# Side-chain replacements in a minibinder against a bacterial DUF488 domain-containing protein

The starting design is a helical minibinder of 88 residues that lies against a bacterial DUF488 domain-containing protein, mainly through its third and fourth helices. All structures and binding outcomes described here are computed rather than measured.

Target sequence: MKIKLKRIYETFSPTDGYRVLVDRLWPRGISKENAHIEEWNKELAPSNELRKWFHHDPKLWKVFSEKYETELKEKGSGKEFLDRNKKQNLITLVYAAKDELHCHPLILKKYLENLILNDKIS

Starting binder sequence: VIELMEKATDESLDEAIRRGLKILKEASPEERDDFLDELHDFVQEELEGYEEIEAAFQEFETRMEGASEPTYLIELVNFYRRFKRKLQ

The two are predicted to dock like this:
């Protein structure tokens, strides 16, 4: 299983595989028809409280990363998602954020990749 | 503008539209985009938990595809106005 990142505002490609929206809020200006998503999974997104607290402030990135990873572990949402999608060869995490260096999909991708790696080892 | 939306009276929402239209006319493209994103996020957060209204908002977003920024602003505030009226 391979995991990619793509902004929802980038051109859709049939080669994107299983497209999962990982934002808590629906992206502005995108119709359901044009989103081309297979799944909207809000449980993979940061909580509203954490998202508002972070407000894309780069100074908070390290603390945000730690808090978000803790939320994912406590909810078990990453494992649940991977267990449902074991047959998928490619998953594209779709998101709206503009800051490519400080956006939650970077943390989510790494977290999911670690879960996949740990499952192979065990 | 968010403060006027929070008040949610007809008068405050009319003023929010007027101020929003001024922002769209006078601000840079990036500032306009950030303003509309902030307003969109505010409205969507207020709808959270109201399943029927969340579904209606998805249909609203579909109808607004390709709309001008001024049209989107007016329709978004009016969507919120109708939602708040239903809560009375």
């Amino acid at each position: 299983m391979k995991i990619k990142l793509k902004r929802i505002y980038e051109t859709f490609s049939p080669t994107d595989g299983y497209r999962v929206l990982v934002d808590r809020l629906w992206p502005r200006g995108i119709s359901k028809e044009n989103a081309h998503i297979e799944e909207w999974n809000k449980e993979l997104a940061p909580s509203n409280e954490l998202r508002k607290w972070f407000h894309h402030d780069p100074k908070l990135w390290k603390v945000f990363s730690e808090k978000y990873e803790t939320e994912l572990k406590e909810k078990g949402s990453g494992k649940e998602f991977l267990d449902r999608n074991k047959k998928q060869n490619l998953i594209t995490l779709v998101y709206a954020a503009k800051d490519e260096l400080h956006c939650h999909p970077l943390i989510l991708k790494k977290y999911l990749e670690n879960l996949i790696l740990n499952d192979k080892i065990s | 503008v968010i403060e006027l939306m929070e008040k949610a009276t007809d008068e405050s929402l009319d003023e929010a539209i007027r101020r929003g239209l001024k922002i769209l006319k006078e601000a840079s493209p990036e500032e306009r985009d950030d303003f509309l994103d902030e307003l969109h996020d505010f409205v969507q957060e207020e709808l959270e938990g109201y399943e029927e209204i969340e579904a209606a908002f998805q249909e609203f977003e579909t109808r607004m595809e390709g709309a001008s920024e001024p049209t989107y602003l007016i329709e978004l505030v009016n969507f919120y106005r109708r939602f708040k009226r239903k809560l009375q």

The site centres on a target loop running from Arg24 to Ser31. Target Arg28 forms salt bridges with binder Asp33 and Asp37 and rests against binder Leu36, His40 and Tyr72. Binder His40 and Gln44 hydrogen-bond to the backbone of target Trp26, and binder Glu61 to that of Gly29. Further along, binder Glu45 pairs with target Arg51 and Lys52, and binder Glu48 with target Arg24.

Each variant is made from, and compared with, the reference: the best design so far, initially the starting one. All replacements are in the binder.

## 1. Asp37 to Pro

Replacing Asp37 with Pro gives a variant that ranks far worse. The aspartate in helix 3 forms a salt bridge with target Arg28, whereas the proline variant cannot be placed reliably on the target. Proline removes both the charge and a backbone hydrogen-bond donor, so a disturbed helix may compound the loss.

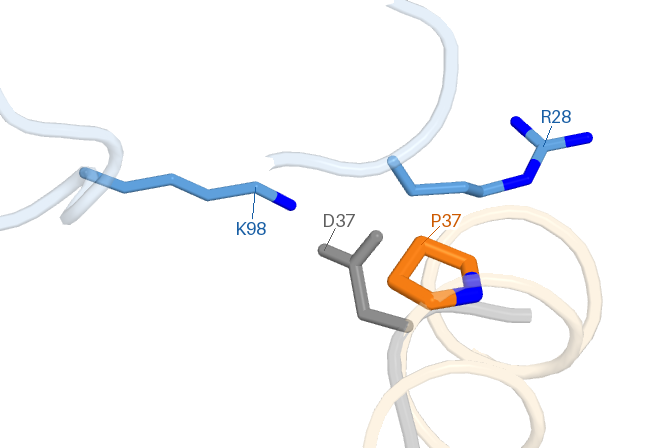
Asp37 to Pro, with the old side chain in gray, the new one in orange, and target Arg28 and Lys98 in blue. These views use one predicted model apiece and draw its polar contacts as dashes; the text follows the consensus of the predictions, so the two can differ.

## 2. Glu65 to Asn

Glu65 to Asn leaves the ranking about the same. The glutamate, in a binder loop, hydrogen-bonds to target Ser31 and Asn34, while the shorter asparagine holds no lasting contact. These bonds therefore seem to contribute little.

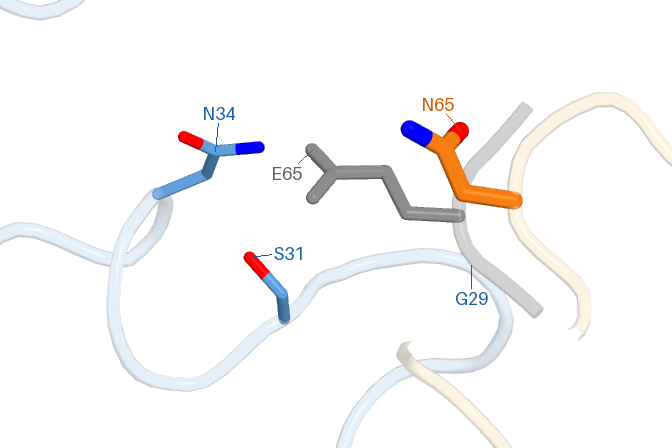
Glu65 to Asn, with target Gly29, Ser31 and Asn34.

## 3. Glu61 to Gln

With Glu61 changed to Gln, the design is about level with the reference. Both residues reach from helix 4 to hydrogen-bond with the backbone of target Gly29, an interaction that apparently needs no negative charge.

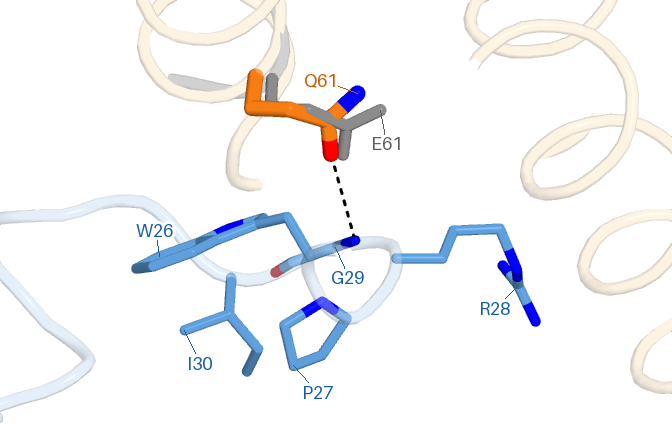
Glu61 to Gln beside target residues Trp26 through Ile30.

## 4. His40 to Gln, Gln58 to Met and Tyr72 to Trp

Together, His40 to Gln, Gln58 to Met and Tyr72 to Trp make little difference to the rank. Gln40 keeps the bond to the backbone of target Trp26, touches Leu25 and hydrogen-bonds to Arg28. Met58 reaches target Trp40 as well as Trp26, and Trp72 lies against Arg28 as the tyrosine does.

Elsewhere, binder Asp41 gains polar contacts with target Arg24 and Asn48, while binder Asp33 and Asp34 lose their salt bridges to Lys98. Gains and losses may cancel, but the individual effects cannot be separated.

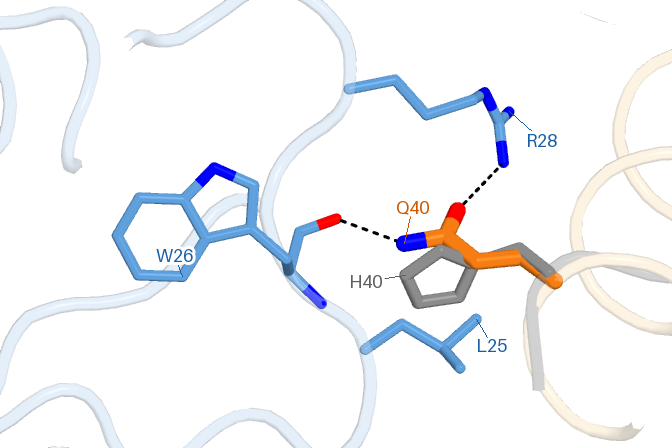
His40 to Gln with target Leu25, Trp26 and Arg28, the old binder superimposed on the new pose.

## 5. Leu36 to Trp

The Leu36 to Trp variant is inferior by the score. Either side chain in helix 3 contacts target Arg28, but with tryptophan, binder Asp33 loses its backbone hydrogen bond to that arginine. The links from binder Asp34 to target Lys98 and from binder His40 to the Trp26 backbone also disappear. The bulky indole probably crowds the fit around the target loop.

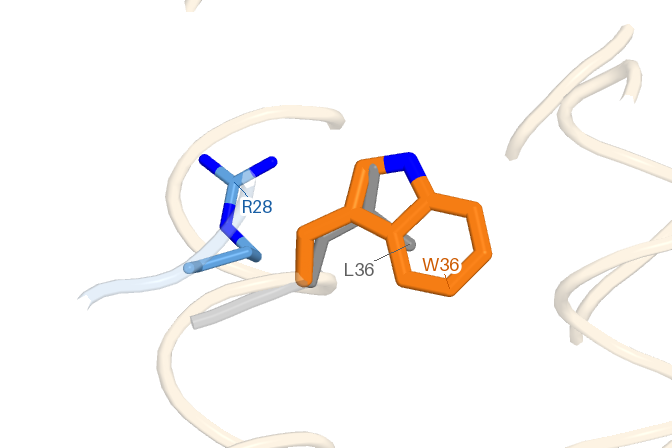
Leu36 to Trp next to target Arg28.

## 6. His40 to Tyr

His40 to Tyr ranks better and becomes the reference. Like histidine, the tyrosine in helix 3 bonds to the backbone of target Trp26 and contacts Arg28, but it also lies against Trp26 and Pro27. This broader coverage of the loop plausibly outweighs the contacts lost by binder Leu36, Glu48 and Gln58.

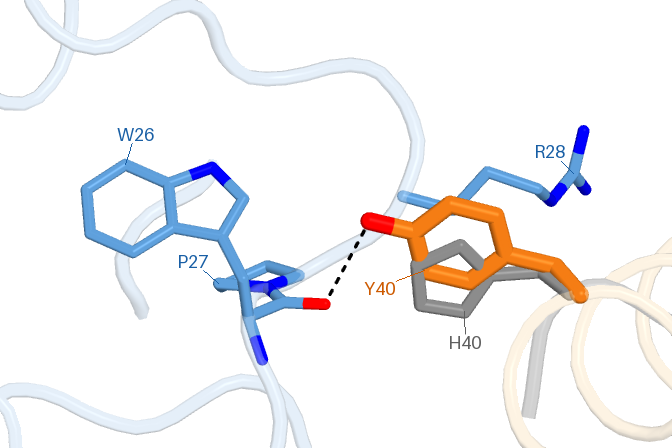
His40 to Tyr, with target Trp26, Pro27 and Arg28.

## 7. Gln58 to Val

Changing Gln58 to Val produces no clear change in rank, and the replacement is not kept. In the reference, this glutamine in helix 4 has no stable partner, whereas valine meets target Trp26, Lys32 and Trp40. Binder Glu54 also gains a salt bridge to target Lys42. Added contacts thus need not improve predicted binding.

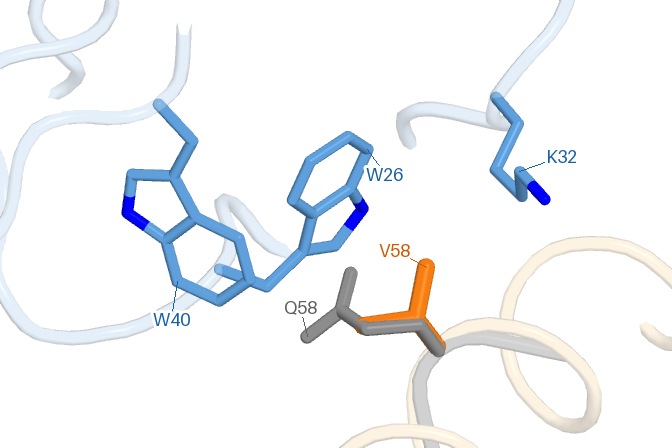
Gln58 to Val with target Trp26, Lys32 and Trp40, the old binder superimposed on the new pose.

## 8. Asp37 to Glu

Asp37 to Glu ranks worse than the reference. The salt bridge to target Arg28 gives way to glancing contact with Arg28 and Lys98. Since the charge is unchanged, the extra methylene group probably carries the carboxylate out of position.

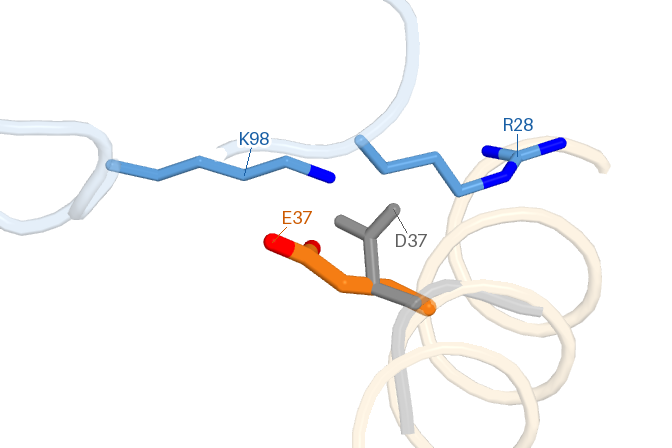
Asp37 to Glu, with target Arg28 and Lys98.

## 9. Phe83 to Glu

By the score, Phe83 to Glu is roughly equivalent to the reference. Neither residue at this site in helix 5 engages the target steadily. Contacts appear elsewhere, including a salt bridge from binder Asp37 to target Lys98, without a net benefit.

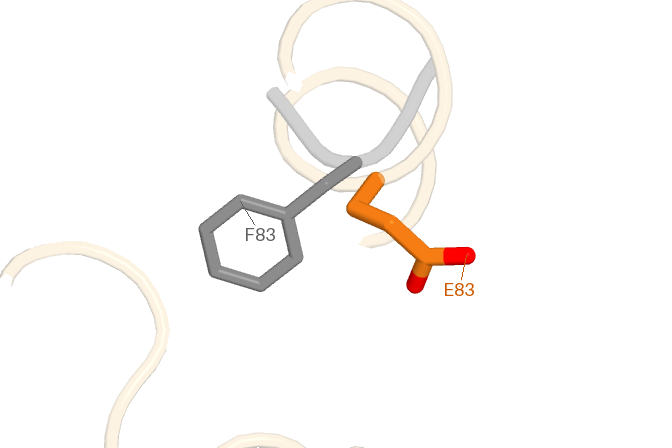
Phe83 to Glu, with the old binder superimposed on the new pose and no target residue near enough to draw.

## 10. Leu36 to Met, Glu38 to Leu and Asp41 to Gly

The combination of Leu36 to Met, Glu38 to Leu and Asp41 to Gly is far inferior by the score. Met36 sits against target Arg28, which the leucine only brushes in this reference. Leu38 loses the glutamate's marginal contact with target His55, and Gly41 retains little of the aspartate's contact with Leu25.

Helix 3 thus gives up negative charge near a basic surface and acquires a glycine, which tends to destabilise helices. Either could matter, and no single replacement can be blamed.

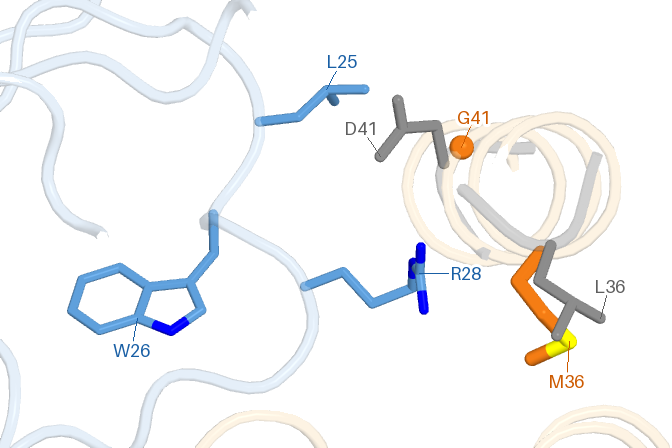
Asp41 to Gly and Leu36 to Met, with target Leu25, Trp26 and Arg28.

## 11. Glu45 to Arg

When Glu45 is replaced with Arg, the design ranks worse. The glutamate in helix 3 pairs with target Arg51 and Lys52 and hydrogen-bonds to Asn48. Arginine still touches Asn48 but brings a positive charge close to Arg51, so the likely cost is attraction exchanged for repulsion.

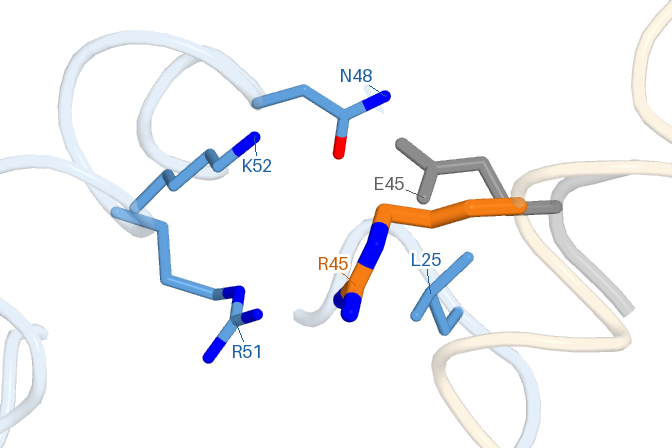
Glu45 to Arg, with target Leu25, Asn48, Arg51 and Lys52.

## 12. Glu65 to Lys

Glu65 to Lys is superior by the score and joins Tyr40 in the reference. In this background, neither glutamate nor lysine at the loop position keeps a persistent contact with the target, so the contacts do not explain the gain.

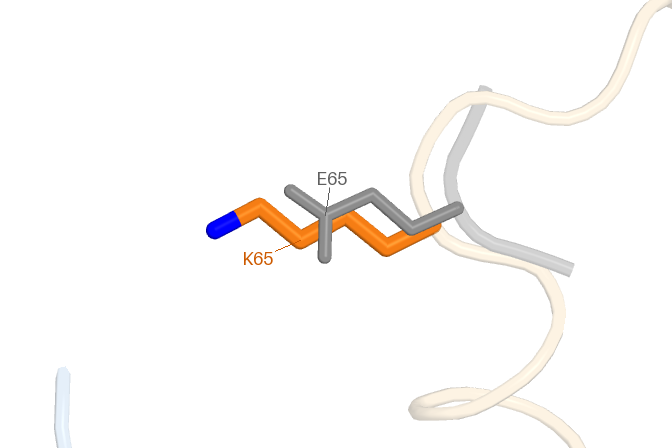
Glu65 to Lys, with no target residue near enough to draw.

## 13. Tyr40 to Ser, Gln58 to Val and Pro70 to Ala

A variant carrying Tyr40 to Ser, Gln58 to Val and Pro70 to Ala ranks better, and all three replacements pass into the reference. Ser40 still contacts target Arg28 but gives up the tyrosine's interactions with Trp26 and Pro27. Val58 rests against target Trp26 and Lys32, where glutamine only grazes Lys32. Position 70, in helix 5, has no steady partner before or after.

Binder Leu36, Glu48 and Glu54 gain contacts with target Arg28, Asn48 and Trp40, respectively. The smaller residue at 40 may let the helices settle differently, but the gain can be assigned only to the set, especially as Val58 alone is neutral in variant 7.

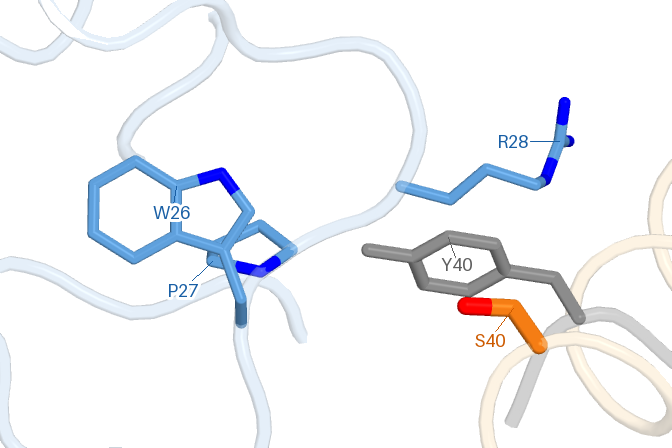
Tyr40 to Ser, with target Trp26, Pro27 and Arg28.

## 14. Val58 to Lys

Val58 to Lys is inferior to the new reference by the score. Lysine keeps the valine's contacts with target Trp26 and Lys32 and extends to Trp40. Its positive charge may be unwelcome beside Lys32, or costly to shield from water among the tryptophans.

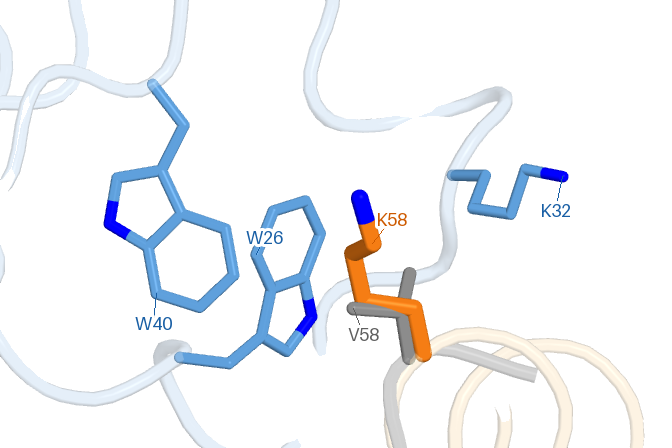
Val58 to Lys, with target Trp26, Lys32 and Trp40.

## 15. Glu45 to Gly, Val58 to Lys and Glu61 to Arg

With Glu45 to Gly, Val58 to Lys and Glu61 to Arg, the design ranks far worse. Its placement is too uncertain for new contacts to be described. In the reference, Glu45 pairs with target Arg51 and Lys52, Val58 touches Trp26 and Lys32, and Glu61 contacts Trp26, Arg28 and the Gly29 backbone. Removing acids and adding bases opposite this positive surface is a plausible cause, although each replacement's share is unknown.

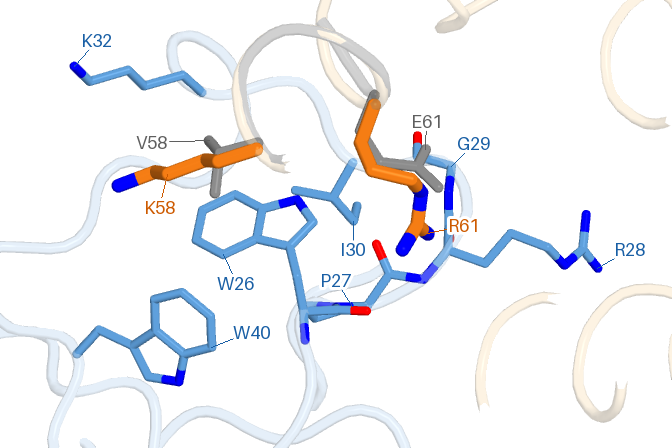
Glu61 to Arg and Val58 to Lys with target Trp26 through Ile30, Lys32 and Trp40, the variant superimposed on the earlier design's pose.

## 16. Glu59 to Gln

The rank is essentially unchanged by Glu59 to Gln. The glutamate in helix 4 has no consistent target contact, and glutamine only skims target Lys32. Contact with target Trp40 shifts from binder Glu54 to Val58, apparently without consequence.

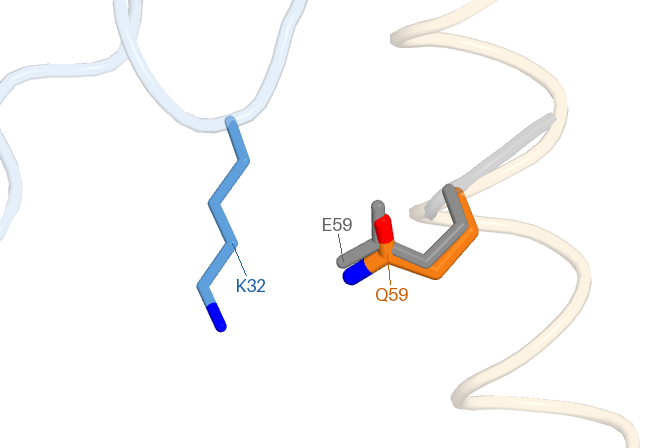
Glu59 to Gln near target Lys32.

## 17. Asp33 to Gln

Asp33 to Gln ranks on a par with the reference. This helix 3 position loses its salt bridges to target Arg28 and Lys98, but glutamine preserves the backbone hydrogen bond to Arg28 and also bonds to it through the side chain. Neutral hydrogen bonding seems able to stand in for the charge here.

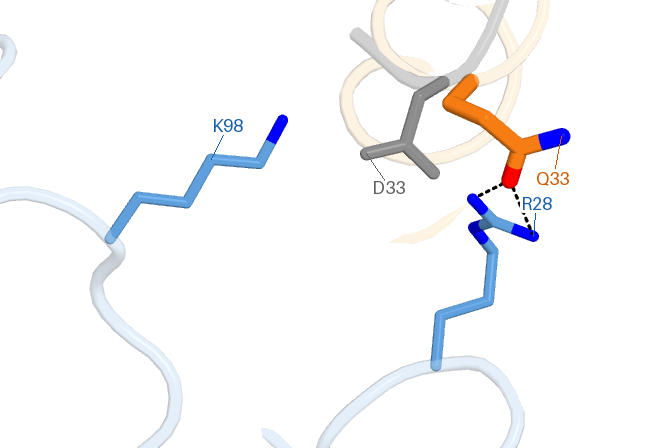
Asp33 to Gln, with target Arg28 and Lys98.

## 18. Ser68 to Pro

Replacing Ser68 with Pro yields about the same rank, so the reference stands. Neither residue holds a contact with the target. The position lies in a binder loop, which probably accommodates proline more readily than helix 3 does at position 37.

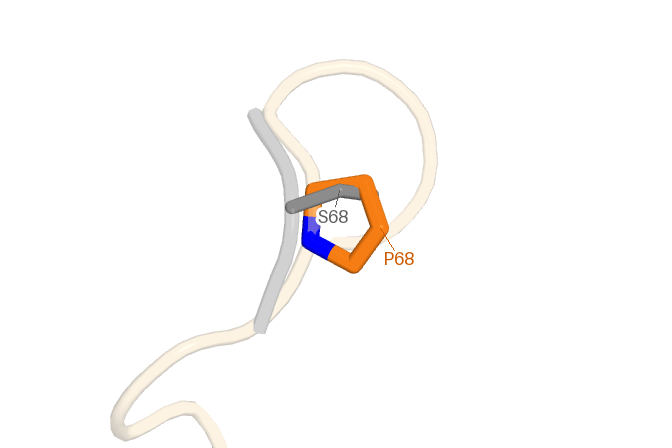
Ser68 to Pro, with no target residue near enough to draw.

## The final design and the preferences of the target

The best design overall is variant 13, which ranks far better than the start and has a confidently predicted interface. It differs from the start by His40 to Ser, Gln58 to Val, Glu65 to Lys and Pro70 to Ala.

Final binder sequence: VIELMEKATDESLDEAIRRGLKILKEASPEERDDFLDELSDFVQEELEGYEEIEAAFVEFETRMKGASEATYLIELVNFYRRFKRKLQ

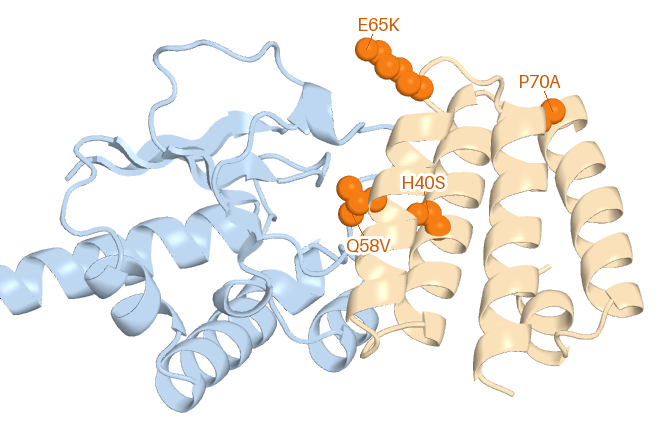
The whole final complex, with the target in pale blue, the binder in pale orange and side chains that differ from the start as orange spheres.

The predictions favor a binder that presents well-placed acids along helix 3 to the target's basic residues. The clearest cases are aspartate at 37, facing target Arg28, and glutamate at 45, facing Arg51 and Lys52. Binder Asp34, Asp41, Glu48 and Glu54 add salt bridges in the final model, though none is tested alone. At binder positions 33 and 61, a hydrogen-bonding glutamine serves about as well as the acid.

Around the target loop, the favored design sets binder Leu36 and Tyr72 against Arg28, and binder Gln44, Phe57 and Val58 against Trp26. Position 40 admits different solutions: tyrosine improves on histidine, and serine does well alongside Val58 and Ala70. Lysine is preferred at binder position 65, for reasons the contacts do not reveal.

The predictions disfavor proline or the longer glutamate at 37, tryptophan at 36, arginine at 45 and lysine at 58. Combinations that strip acids from helix 3 while introducing glycine are also expected to weaken binding greatly.